User: The target is a spore coat protein from Desulfuribacillus, possibly just one domain of it, and the binder is a nanobody.

Target sequence: MNKVSWLKDVLENKVYRQTFFNNVMVKMTNPEARQFFAQMRDDEMRQIIILQQKIDTYTKAKNPVNISPFR

Starting nanobody: QVQLQESGGGLVQAGDSLRLSCAASGRIFSDNVAGWFRQAPGKEREFVAASFSRTGYADSVKGRFTISRNNAKNTVYLQMNSLKPEDTAVYYCVAFIADYYLFRELGGKYEYWGQGTQVTVSS

Predicted complex (target, then binder):
Amino acid sequence: MNKVSWLKDVLENKVYRQTFFNNVMVKMTNPEARQFFAQMRDDEMRQIIILQQKIDTYTKAKNPVNISPFR
Amino acid sequence: QVQLQESGGGLVQAGDSLRLSCAASGRIFSDNVAGWFRQAPGKEREFVAASFSRTGYADSVKGRFTISRNNAKNTVYLQMNSLKPEDTAVYYCVAFIADYYLFRELGGKYEYWGQGTQVTVSS
Repeated sequence: MNKVSWLKDVLENKVYRQTFFNNVMVKMTNPEARQFFAQMRDDEMRQIIILQQKIDTYTKAKNPVNISPFR
Repeated sequence: QVQLQESGGGLVQAGDSLRLSCAASGRIFSDNVAGWFRQAPGKEREFVAASFSRTGYADSVKGRFTISRNNAKNTVYLQMNSLKPEDTAVYYCVAFIADYYLFRELGGKYEYWGQGTQVTVSS
């Protein structure tokens, strides 16, 4: 497995997890439970942003043909 | 299938401590949320504690209760100190499936509940 494919698999799991925490959070009536799941959701979002930037940087450093959205 | 089994409940006096355990039939807690909820008679089920990358507690139990887990034993715990009569309830262990691959393997079911264990705190 190459590094970009592995990073994209990890990203997929984090996107599921972020969406999952949000869905559970909106079902909770207890404020402290909502806060816990919201915090977990926000943690995943920060990690998604970092991981997406890492994937973009790694992809751009390789071969420009693989990167361009306009080619 | 995933099954959760609570243990450690009982009748105690105010000020006492209890430790609840929740054993899972499969490896479920390592990459998923472990939690505890409780329900007193005539009340809605309420949040007590949850653990994932962080821990969270209901304000009513903060400082008195501690959630912990042993992922190798597939077990989660709730240490309950300085128990009060208002802590009387059936305590439920829960697992929320936060791992995408396990979620798919389980057919899209993402929450599993134990049968509950009674905790009764007398004055």

What is the site like?

Expert: It is a mostly helical surface. Target F20, F21, V24, F36, F37 and M40 form a hydrophobic patch, with target D9, E12, N13, Y16 and R17 on a more polar flank. The nanobody meets it mainly through CDR2 and CDR3. Numbering is sequential along each chain and follows no antibody scheme.

All structures and substitution effects here come from computational prediction, with nothing measured. Each design is compared with the parent, meaning the best design so far.

User: What happens with F to Y at position 96 and F to Y at position 103?

Expert: The prediction is about level, so the parent stays. In CDR3, Y96 keeps target F20, V24 and F37 and reaches M28, while Y103 still rests on target Y16. Binder D99 loses its hydrogen bond to target N13, perhaps offsetting any gain.

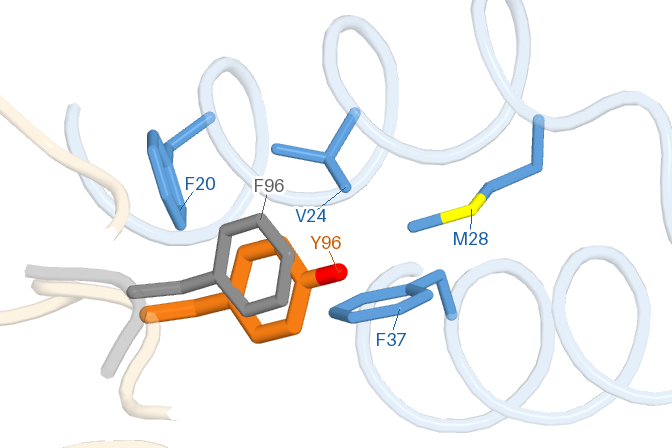
F to Y at position 96, old side chain gray and new orange, with target F20, V24, M28 and F37 in blue. Here and below, any dashes link polar atoms that lie close in one sampled model; the text follows the consensus of the predictions, so the two can differ.

User: And F to L at position 96?

Expert: This design is a better predicted binder and becomes the parent. Leucine holds target F20 and F37 but gives up V24, and binder V33 leaves target F36. Lost contacts hardly explain a gain, though the smaller side chain may fit more comfortably.

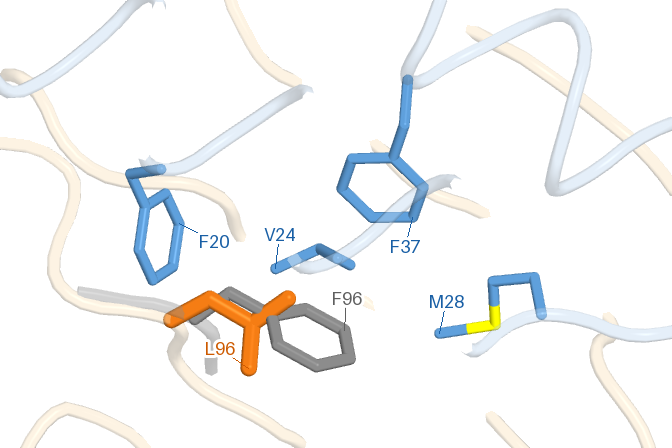
F to L at position 96, with target F20, V24, M28 and F37.

User: What about I to Q at position 97?

Expert: It comes out behind in the prediction. The backbone of this CDR3 residue loses its hydrogen bond to target Y16, and glutamine only grazes target Y16 and F20. Isoleucine may help hold the loop in shape.

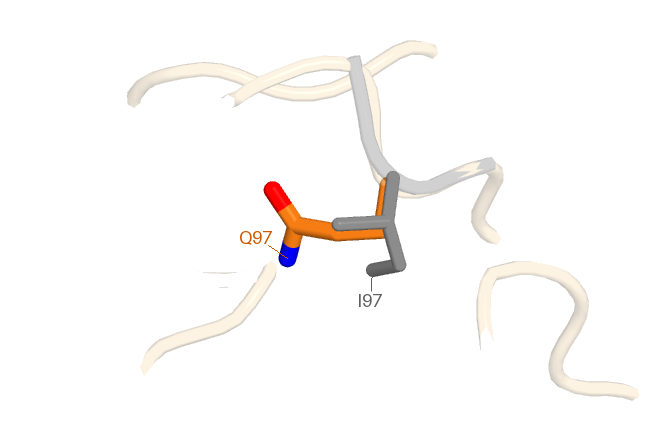
I to Q at position 97, with no target residue near enough to draw.

User: Y to I at position 57?

Expert: Predicted binding hardly changes, and tyrosine stays. Either residue at this CDR2 position merely brushes target E32, so there seems little to gain or lose.

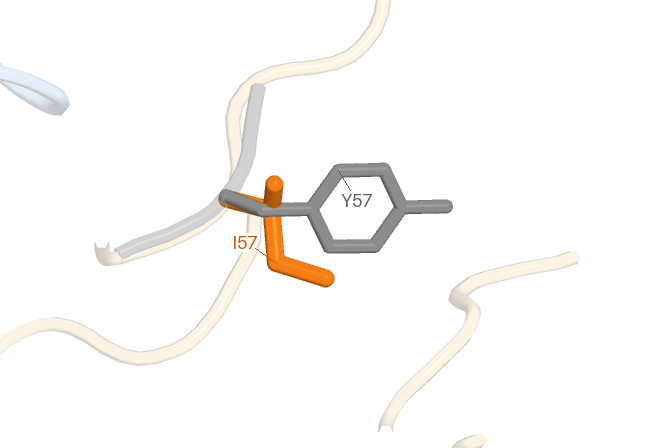
Y to I at position 57, with no target residue near enough to draw.

User: How about A to P at position 98 with G to P at position 107?

Expert: The pair is strongly disfavored by the calculation. Binder A98 hydrogen-bonds through its backbone to target R17 and nestles against R17, F20 and F21. Proline keeps only the F20 contact, and nearby CDR3 hydrogen bonds to target D9, N13 and Y16 vanish. Its rigid ring and missing amide hydrogen are plausible causes, though P107, away from the target, could also distort the loop.

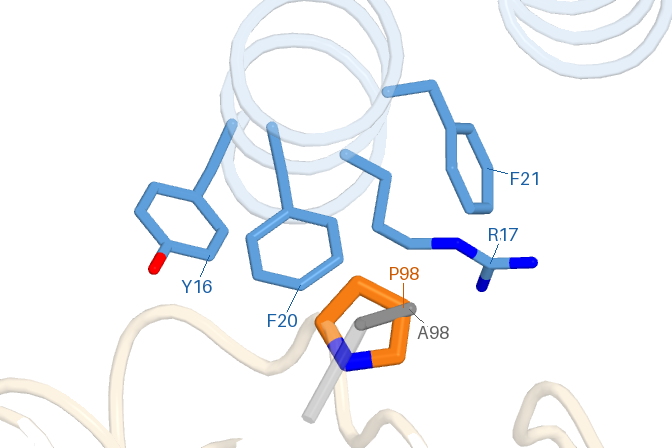
A to P at position 98, with target Y16, R17, F20 and F21.

User: F to R at position 52 with F to G at position 103?

Expert: The calculation finds little difference, so neither is kept. In CDR2, R52 retains target F21 and M40 and forms a salt bridge with E44, but brings its positive charge near target R17. Glycine abandons the contact with target Y16. Gains and losses may cancel.

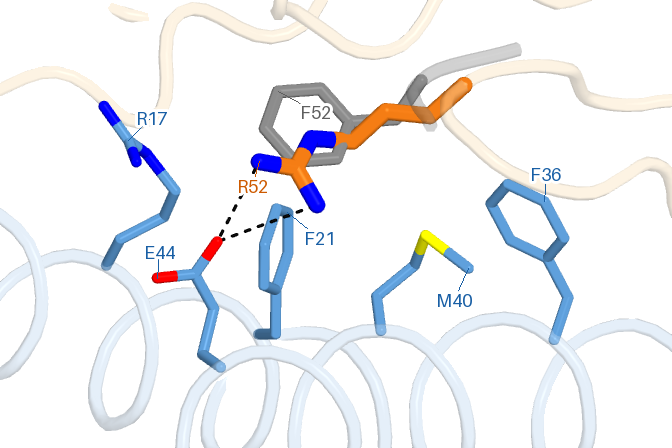
F to R at position 52, with target R17, F21, M40 and E44.

User: F to Y at position 52 with Y to L at position 100?

Expert: This design is predicted to bind more tightly, and both substitutions carry forward. Y52 preserves the ring's packing against target R17, F21 and M40 and adds a hydrogen bond to R17. In CDR3, L100 keeps the old contacts with target E12, N13 and Y16, while binder R104 gains a salt bridge to E12. Either substitution could be responsible.

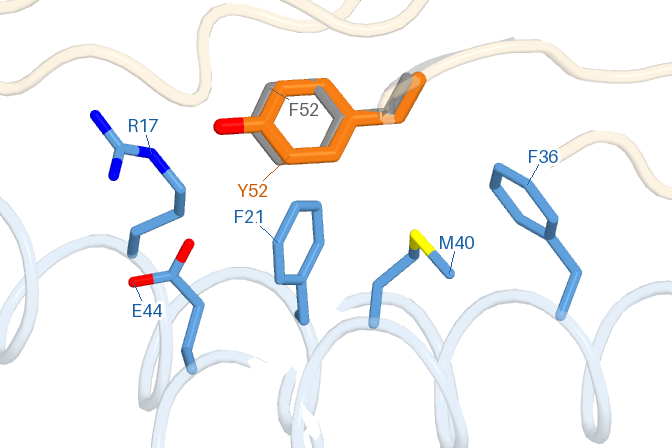
F to Y at position 52, with target R17, F21, M40 and E44.

User: What of R to H at position 54 and D to T at position 99?

Expert: Together they are predicted to weaken binding. In CDR2, H54 still lies against target Q39 and M40, but the salt bridge to target D43 becomes a hydrogen bond. In CDR3, T99 loses aspartate's hydrogen bond to target N13. This design cannot separate the two effects.

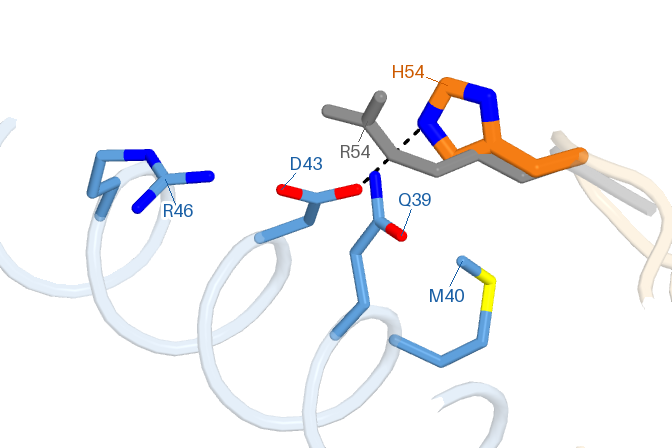
R to H at position 54, with target Q39, M40, D43 and R46.

User: Y to H at position 101 and Y to T at position 110?

Expert: The design comes out ahead in the prediction and is the new parent. Binder Y101 only skimmed target D9 and N13, whereas histidine hydrogen-bonds to D9, a natural partner for a donor. Later in CDR3, T110 stays against target F20 but loses tyrosine's hydrogen bond to target K27. The D9 bond may explain the gain, but neither substitution is tested alone.

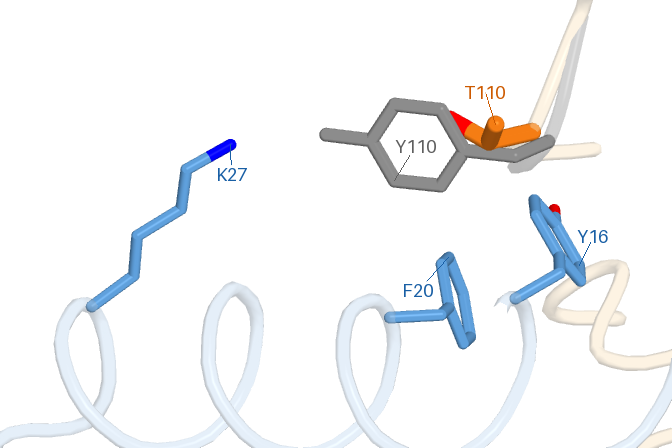
Y to T at position 110, with target Y16, F20 and K27.

User: L to M at position 96 and F to M at position 103?

Expert: This is an equally good predicted binder, more or less, and the parent stands. M96 touches target V24 as well as F20 and F37, and M103 takes over the contact with target Y16. Flexible, hydrophobic methionine appears to suit both places.

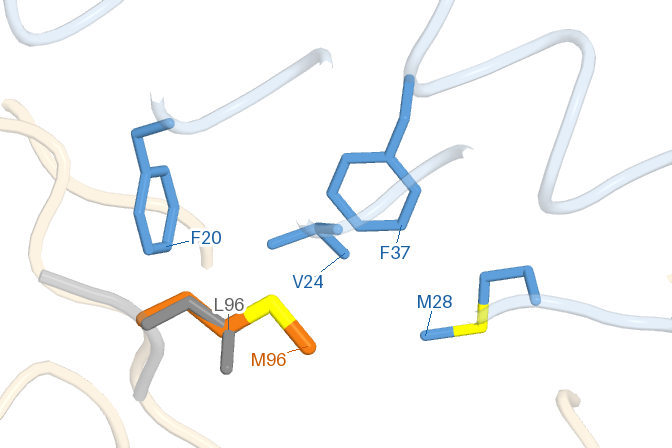
L to M at position 96, with target F20, V24, M28 and F37.

User: How does D to Y at position 59 fare with A to V at position 98?

Expert: It roughly ties with the parent in the prediction and is not adopted. In CDR2, Y59 removes a negative charge beside target E32 and trades packing there for a backbone hydrogen bond. V98 keeps alanine's backbone bond to target R17 and its packing, suggesting room for a slightly larger residue.

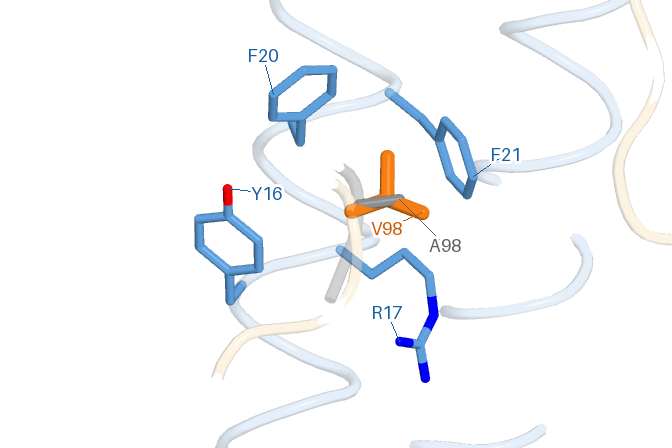
A to V at position 98, with target Y16, R17, F20 and F21.

User: L to I at position 96?

Expert: That gives a far poorer predicted binder. Isoleucine still meets target F20 and F37. Elsewhere, the binder's framework F37 loses target M28, and binder V33 gains target F36. These shifts scarcely explain so large a drop; branching next to the backbone may fit badly here.

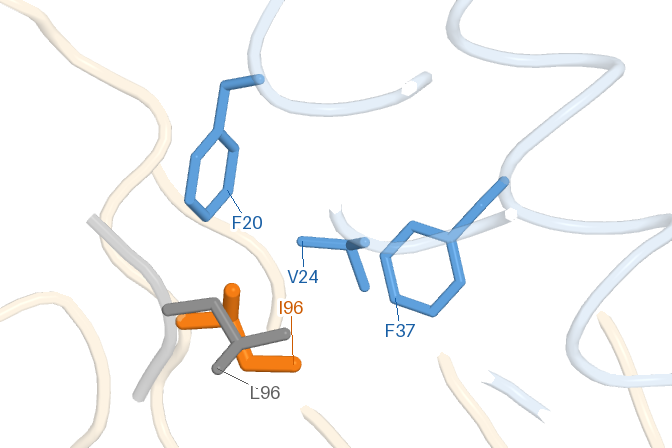
L to I at position 96, with target F20, V24 and F37.

User: L to Y at position 100 with H to R at position 101?

Expert: This design is predicted to bind more weakly. Y100 makes the same contacts as leucine, but R101 loses the hydrogen bond to target D9, and binder R104 loses its salt bridge with target E12. Adding positive charge near these acids is apparently not enough.

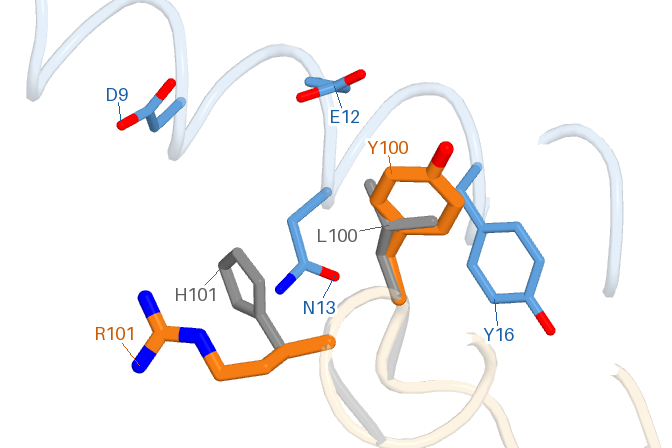
L to Y at position 100 and H to R at position 101, with target D9, E12, N13 and Y16.

User: D to R at position 59 with F to L at position 103?

Expert: The calculation has no real preference, so the parent remains. R59 replaces a like-charge pairing with a salt bridge to target E32, and L103 still leans on target Y16. The contacts do not explain why the better charge match brings no gain.

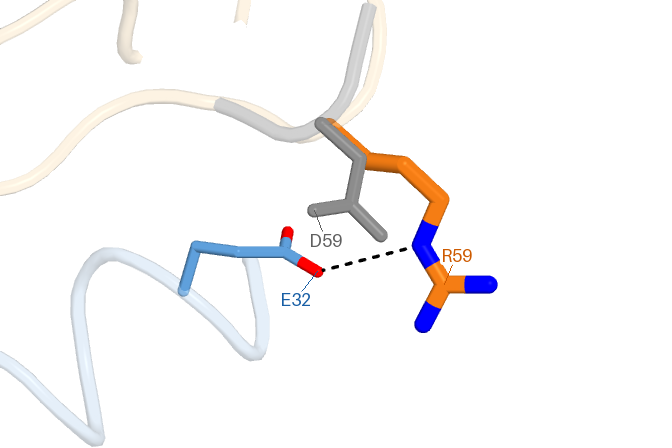
D to R at position 59, with target E32.

User: What about I to S at position 97?

Expert: It falls far behind in the prediction. The backbone hydrogen bond to target Y16 survives, so the contacts offer no explanation. Since glutamine also fares poorly, a hydrophobic side chain here may support CDR3 itself.

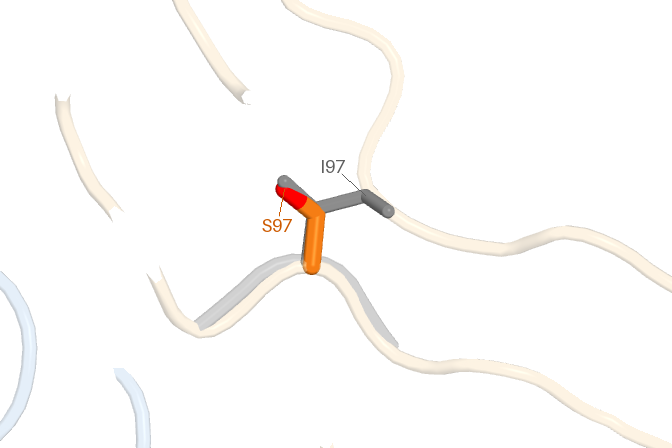
I to S at position 97, with no target residue near enough to draw.

User: D to V at position 99 with F to Y at position 103?

Expert: This pair is disfavored by the calculation. Y103 maintains contact with target Y16, but valine's side chain cannot hydrogen-bond to target N13. Binder A98 also slips off target F20 and F21, and binder H101 loses its bond to target D9, suggesting that aspartate helps position the surrounding loop.

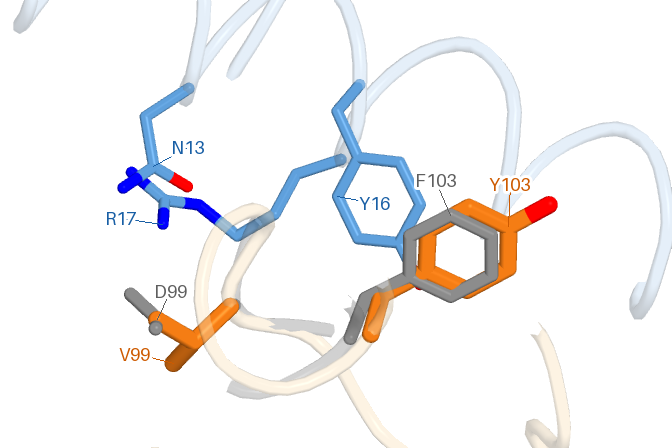
D to V at position 99 and F to Y at position 103, with target N13, Y16 and R17.

User: R to A at position 54 with L to M at position 100?

Expert: Predicted binding is about the same, and the parent is kept. M100 reproduces leucine's contacts with target E12, N13 and Y16. A54 gives up the salt bridge to target D43 and most of its packing, which hints that position 99 mattered more in the earlier design carrying H54 and T99.

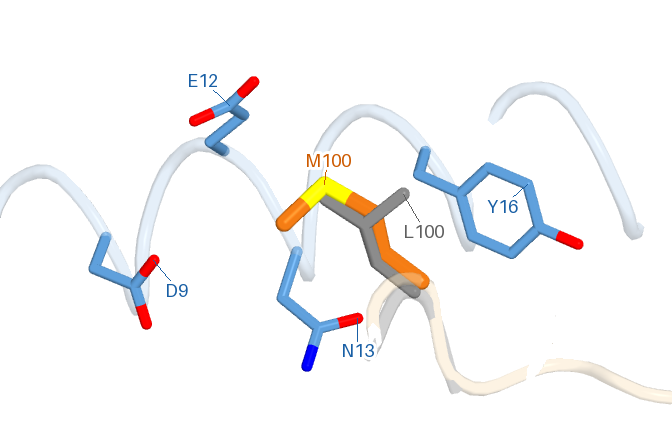
L to M at position 100, with target D9, E12, N13 and Y16.

User: L to V at position 100 with F to I at position 103?

Expert: The result is a poorer predicted binder. The shorter V100 keeps target N13 and Y16 but no longer reaches E12, while I103 still touches target Y16. Lost reach may be the cause, though either newly beta-branched residue could contribute.

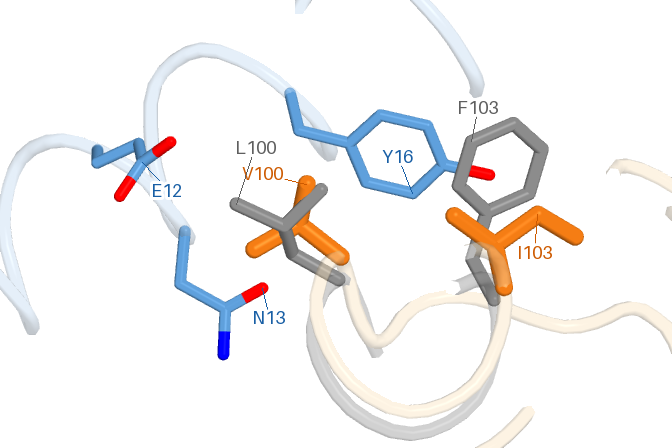
L to V at position 100 and F to I at position 103, with target E12, N13 and Y16.

User: A to P at position 98 with L to Y at position 100?

Expert: These substitutions are predicted to weaken binding greatly. P98 packs against target R17, F20 and F21 as alanine does, yet the backbone bonds from positions 97 and 98 to target Y16 and R17 disappear. Binder Y100 and R104 both lose target E12. Both P98 designs lack those backbone bonds, which points toward proline without isolating it.

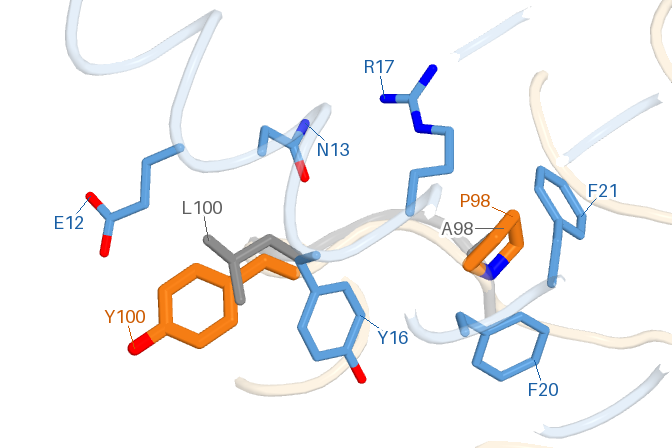
A to P at position 98 and L to Y at position 100, with target E12, N13, Y16, R17, F20 and F21.

User: Which design is best overall?

Expert: It is the parent carrying Y52, L96, L100, H101 and T110. It is a far better predicted binder than the starting nanobody, with a confidently modelled interface.

Final sequence: QVQLQESGGGLVQAGDSLRLSCAASGRIFSDNVAGWFRQAPGKEREFVAASYSRTGYADSVKGRFTISRNNAKNTVYLQMNSLKPEDTAVYYCVALIADLHLFRELGGKTEYWGQGTQVTVSS

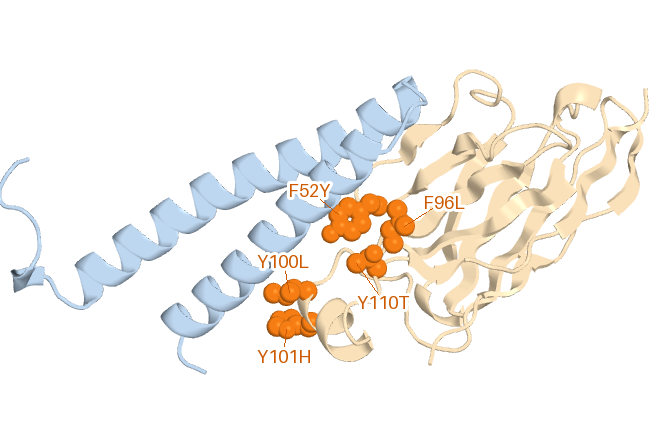
The final complex, target pale blue and binder pale orange, with substituted side chains as orange spheres.

User: What does this target want from a binder?

Expert: The predictions favor hydrophobic cover for its aromatic patch. Leucine or methionine suits binder position 96, against target F20 and F37. Tyrosine at 52 combines packing with a hydrogen bond to target R17, while binder V33, F37, F47 and A50 extend the contact surface.

Along the polar flank, they favor a CDR3 whose backbone bonds to target N13, Y16 and R17. In the binder, that goes with isoleucine at 97, alanine or valine at 98, aspartate at 99, leucine or methionine at 100 and histidine at 101, with R104 reaching target E12. Several of these preferences rest on paired substitutions.

Binder positions 54, 57, 59 and 103 appear more tolerant, and designs adding salt bridges from 52 or 59 bring no predicted gain. The clearest things to avoid are isoleucine at 96, polar residues at 97 and proline at 98, followed by replacing aspartate at 99.